# Shaping a nanobody loop against an SCP2 domain

Our target is an SCP2 domain-containing protein from Gammaproteobacteria.

Target sequence: MKMTLLLIALGLKLQANALLDQSFRKKIRHINRIVVIKTADGKHSYSYLFRNNMIFCHPGSNKHATVELIWADPEKALQVMLSNEQLDTFSAMGKGELVIKGNFQDALWFTDIAT

The site combines strand residues, including Ile70, Val99, Ile100 and Lys101, with nearby loops and helices. Our binder is a nanobody that reaches it through CDR3.

Starting sequence: DVQLVESGGGLVQAGGSLRVSCAASGRTSSIDVVGWFRQAPGKEREFVAAINLRLDSTYYADSVKGRFTISRDSAKNTVYLQMNSLKPEDTAVYYCAATTDELVGAPRPETLYNYWGQGTQVTVSS

Nothing here is measured: all structures and outcomes are computed. Numbering runs sequentially along each chain, without an antibody scheme. Each round edits the best design so far, which we call the template.

## 1. G105R

We begin with binder Gly105, which grazes target Met93 and Leu98. There is reason to expect that G105R makes binding much weaker. The variant has no reliable pose, perhaps because a long, charged side chain cannot fit where glycine sits.

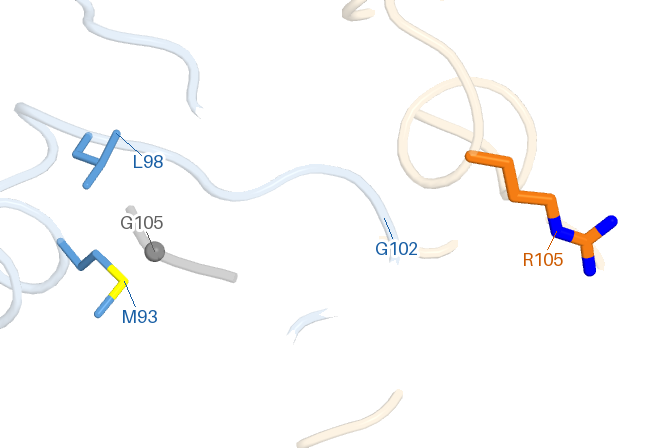
G105R overlaid on the earlier pose near target Met93, Leu98 and Gly102, with old side chains gray, new ones orange and target residues blue. Throughout, dashed lines are the polar contacts of just the one model drawn; the text counts only contacts that most of the models share.

## 2. T111N

Binder Thr111 hydrogen-bonds to the backbone of target Ala40. The predicted affinity of the T111N variant comes out behind the template's. Yet asparagine keeps that bond and also packs against Ala40, so the contacts don't explain the loss.

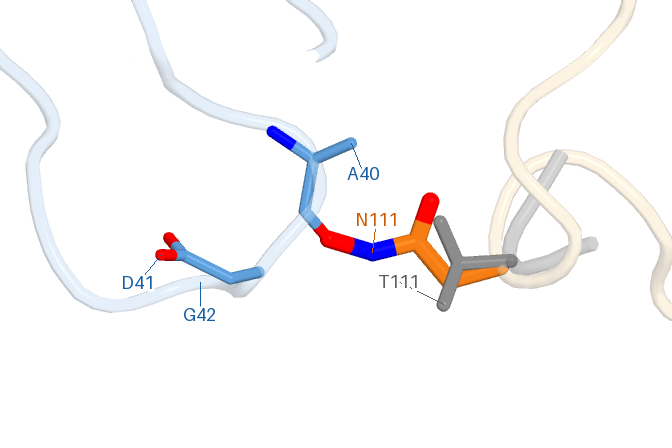
T111N beside target Ala40, Asp41 and Gly42.

## 3. L103N

Binder Leu103 rests against target Val99 and Lys101. With L103N, we get a large predicted loss of affinity. No dependable pose emerges. A polar amide is probably a poor partner for valine and the hydrocarbon stem of lysine.

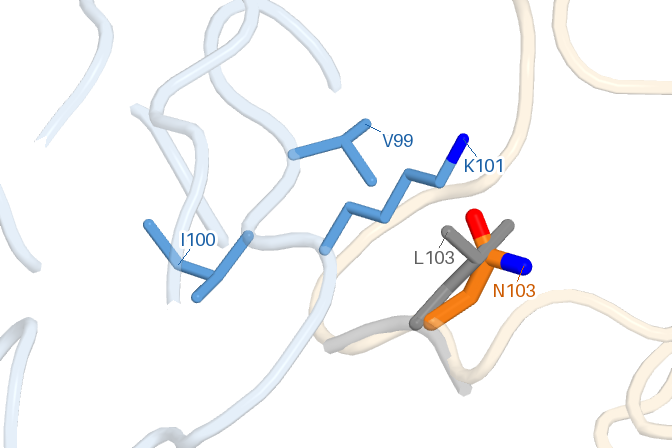
L103N overlaid on the earlier pose near target Val99, Ile100 and Lys101.

## 4. L112W

Binder Leu112 lies on target Ile70 and Val99. For L112W, modelled binding deteriorates sharply, and the nanobody cannot be placed with confidence. Tryptophan is hydrophobic too, so its size and shape are the likelier problem.

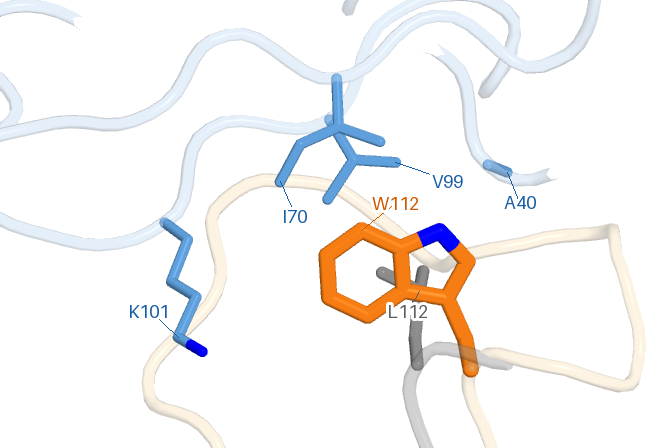
L112W with target Ala40, Ile70, Val99 and Lys101.

## 5. A106S+T111S

Binder Ala106 brushes target Met93, Gly96 and Val99, while binder Thr111 bonds to the target's Ala40 backbone. We can expect A106S+T111S to make binding far weaker. The pose becomes uncertain. Both edits reduce nonpolar character, which may matter, but we cannot separate their effects.

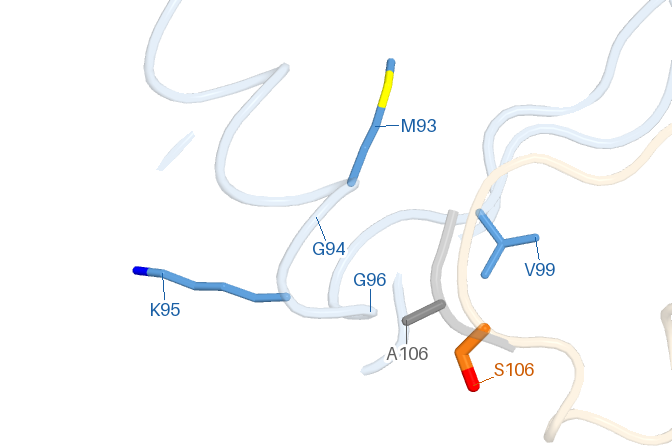
A106S with target Met93, Gly94, Lys95, Gly96 and Val99.

## 6. D101E+V104A

Binder Asp101 forms a salt bridge with target Lys101. Binder Val104 makes a backbone hydrogen bond with target Ile100 and packs against target Phe104. The predicted affinity of D101E+V104A comes out far behind the template's, with no trustworthy pose. Glutamate might misplace the charge, or alanine might leave hydrophobic surface uncovered.

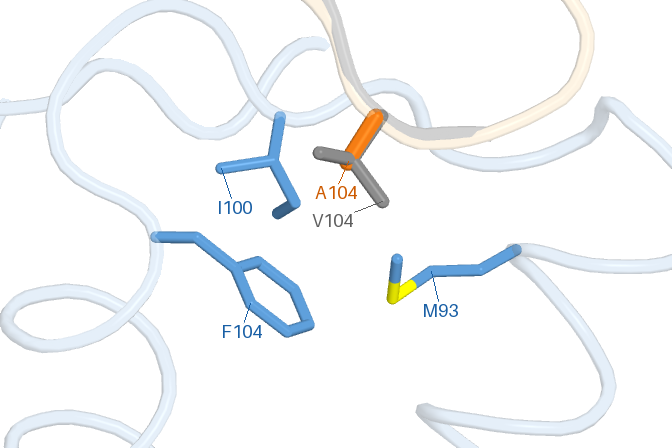
V104A with target Met93, Ile100 and Phe104.

## 7. A106P+P109W

Binder Ala106 has only glancing contacts with target Met93, Gly96 and Val99, and binder Pro109 sits against target Ala40 and Ala72. A106P+P109W brings a predicted gain in affinity and becomes the template.

Pro106 now packs on target Gly96, and Trp109 spreads across target Ala40, Ile70, Trp71, Ala72 and Val99. Binder Leu112, through its backbone, and Asn114 gain hydrogen bonds to target Lys101, while binder Leu103 loses its packing on target Val99. The indole plausibly fills a hydrophobic patch and proline may stiffen the loop, but the credit belongs to the pair.

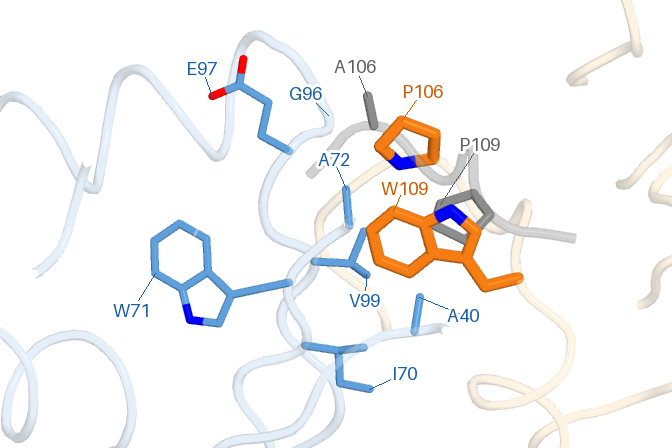
A106P+P109W with target Ala40, Ile70, Trp71, Ala72, Gly96, Glu97 and Val99.

## 8. G105T

In this template, binder Gly105 just reaches target Val99. For G105T, predicted binding deteriorates badly, and no pose is convincing. Threonine is smaller than arginine and uncharged, so we suspect this position needs glycine's tiny size or backbone freedom.

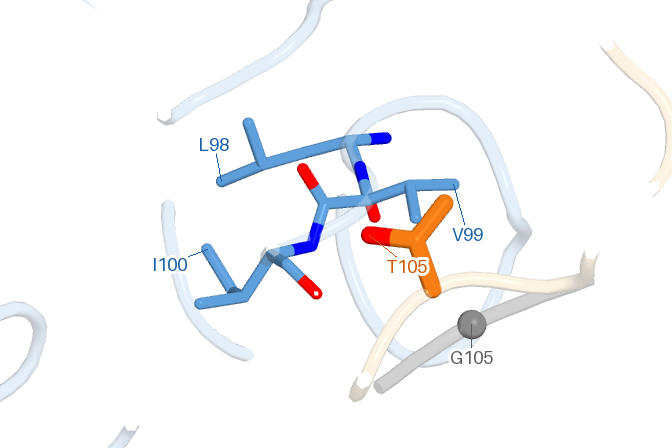
G105T overlaid on the earlier pose near target Leu98, Val99 and Ile100.

## 9. V104W

Binder Val104 pairs its backbone with target Ile100 and now packs against both Ile100 and Phe104 of the target. There is reason to expect that V104W makes binding stronger, so we carry it forward. Tryptophan keeps those contacts and adds a hydrogen bond to the backbone of target Gly102. Its broad ring probably covers the hydrophobic surface more fully.

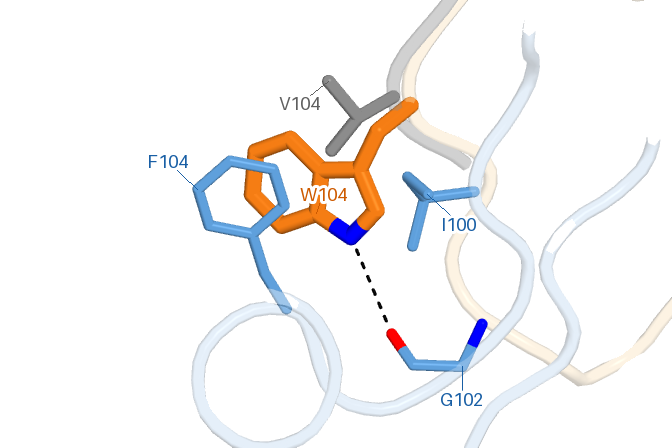
V104W with target Ile100, Gly102 and Phe104.

## 10. Y113A

Binder Tyr113 makes only slight contact with target Lys101. In predicted affinity, Y113A comes out well behind the template, and it lacks a reliable pose. So light a contact hardly explains this; the ring may instead support the shape of CDR3.

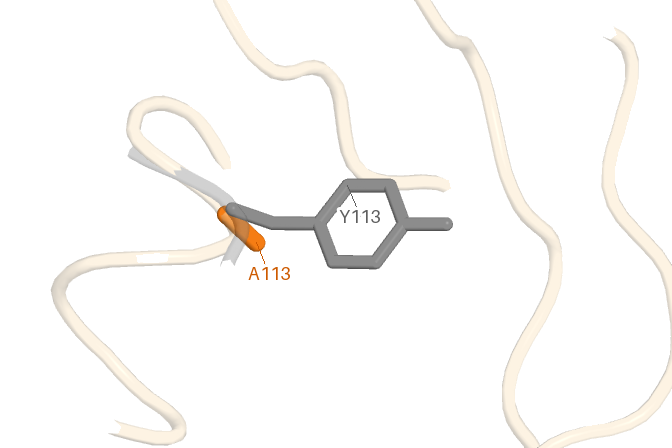
Y113A overlaid on the earlier pose, with no target residue close enough to draw.

## 11. W104F

Binder Trp104 packs against target Ile100 and Phe104, and hydrogen-bonds to the backbones of target Ile100 and Gly102. W104F gives roughly equal predicted affinity, and the template keeps tryptophan.

Phenylalanine preserves everything but the Gly102 bond, and binder Asp101 regains a salt bridge to target Lys101 that had lapsed. Aromatic packing seems to matter more than the extra hydrogen bond, although the salt bridge could be compensating.

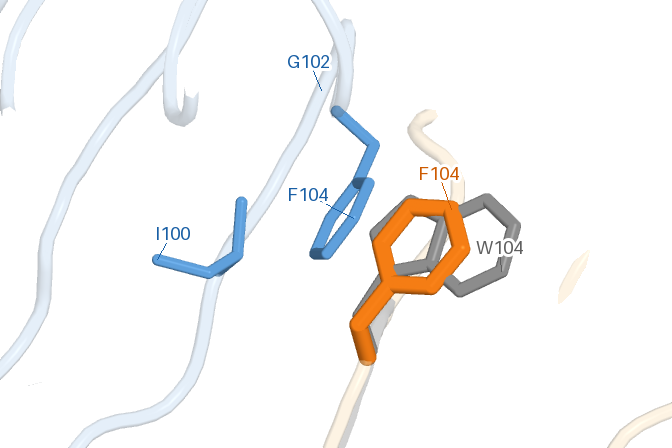
W104F with target Ile100, Gly102 and Phe104.

## 12. Y113D

We return to binder Tyr113, at the fringe of target Lys101. For Y113D, modelled binding deteriorates steeply, leaving no credible pose. Aspartate could in principle attract the lysine, but like alanine it removes the ring, which again suggests a structural role for tyrosine.

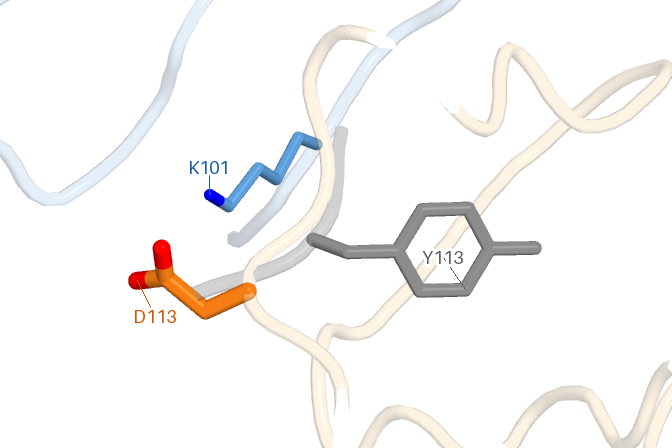
Y113D near target Lys101.

## 13. E102I

Binder Glu102 meets target Gly102 through a hydrogen bond between their backbones. We can expect E102I to make binding stronger, and it joins the template.

The backbone bond stays, and the contacts change elsewhere. Binder Asp101 recovers its salt bridge with target Lys101, and binder Trp109 extends to target Glu97 and Leu98. Binder Thr111 loses packing on target Ala40, and binder Leu112 gives up target Ile70 and its bond to Lys101. Isoleucine adds no contact itself, but its branched side chain may favor an extended backbone and reseat the loop.

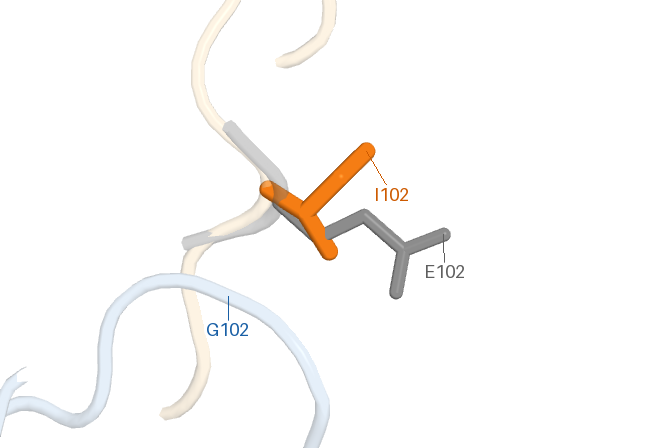
E102I beside target Gly102.

## 14. P106L

Binder Pro106 nestles against target Gly96. The predicted affinity of the P106L variant comes out far behind the template's, and its placement is uncertain. Alanine and proline both sit here in credible poses, so leucine may simply be too large.

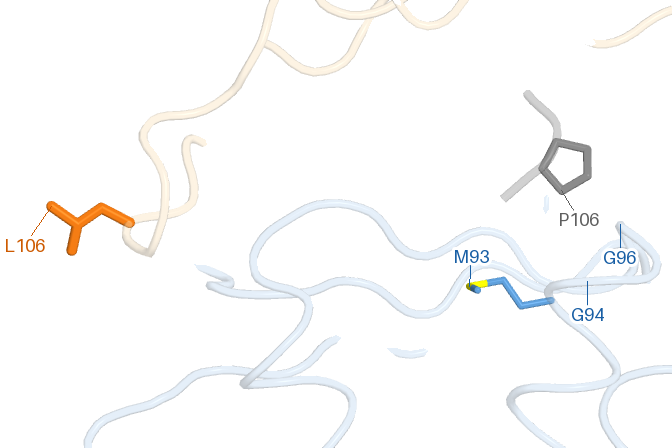
P106L overlaid on the earlier pose near target Met93, Gly94 and Gly96.

## 15. T111Y

Binder Thr111 still hydrogen-bonds to the backbone of target Ala40. T111Y gives a predicted loss of affinity. Tyrosine packs against target Ala40 and Ile70 but forfeits the bond. Since asparagine keeps the bond and also falls behind, threonine's compact shape probably matters too.

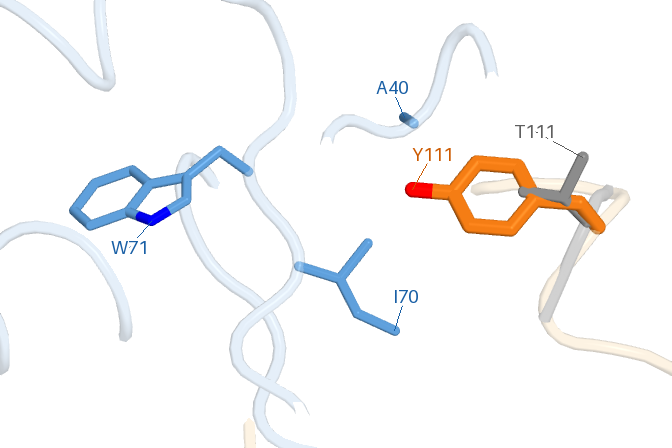
T111Y with target Ala40, Ile70 and Trp71.

## What this target wants

The best design carries E102I+V104W+A106P+P109W. It is predicted to bind far better than the starting nanobody, with a confidently modelled interface.

Final sequence: DVQLVESGGGLVQAGGSLRVSCAASGRTSSIDVVGWFRQAPGKEREFVAAINLRLDSTYYADSVKGRFTISRDSAKNTVYLQMNSLKPEDTAVYYCAATTDILWGPPRWETLYNYWGQGTQVTVSS

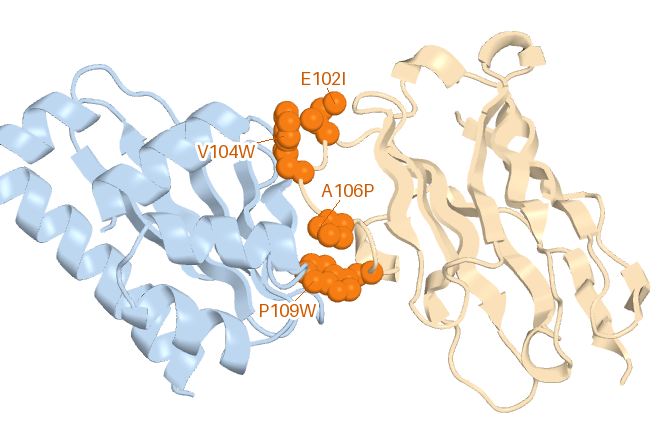
The final complex, with the target pale blue, the binder pale orange and side chains that differ from the start as orange spheres.

The predictions favor a CDR3 that pairs its backbone with target Ile100 and Gly102 and covers the surrounding hydrophobic surface. On the binder, that means an aromatic at 104, either tryptophan or phenylalanine, against target Ile100 and Phe104. It also means tryptophan at 109 over the patch around target Ile70, a gain seen only together with proline at 106. Isoleucine is preferred to glutamate at 102.

Around these, the predictions favor keeping the binder's leucines at 103 and 112 against target Val99, and its Thr111 bonded to target Ala40. Binder Asp101 supplies a salt bridge to target Lys101, though it is never edited alone.

They argue against adding a side chain at binder position 105, bulk at 106 or 112, or polarity at 103, and against removing the ring at 113. Binder Gly105 and Tyr113 hardly touch the target, yet in these predictions a light contact does not make a position free to change.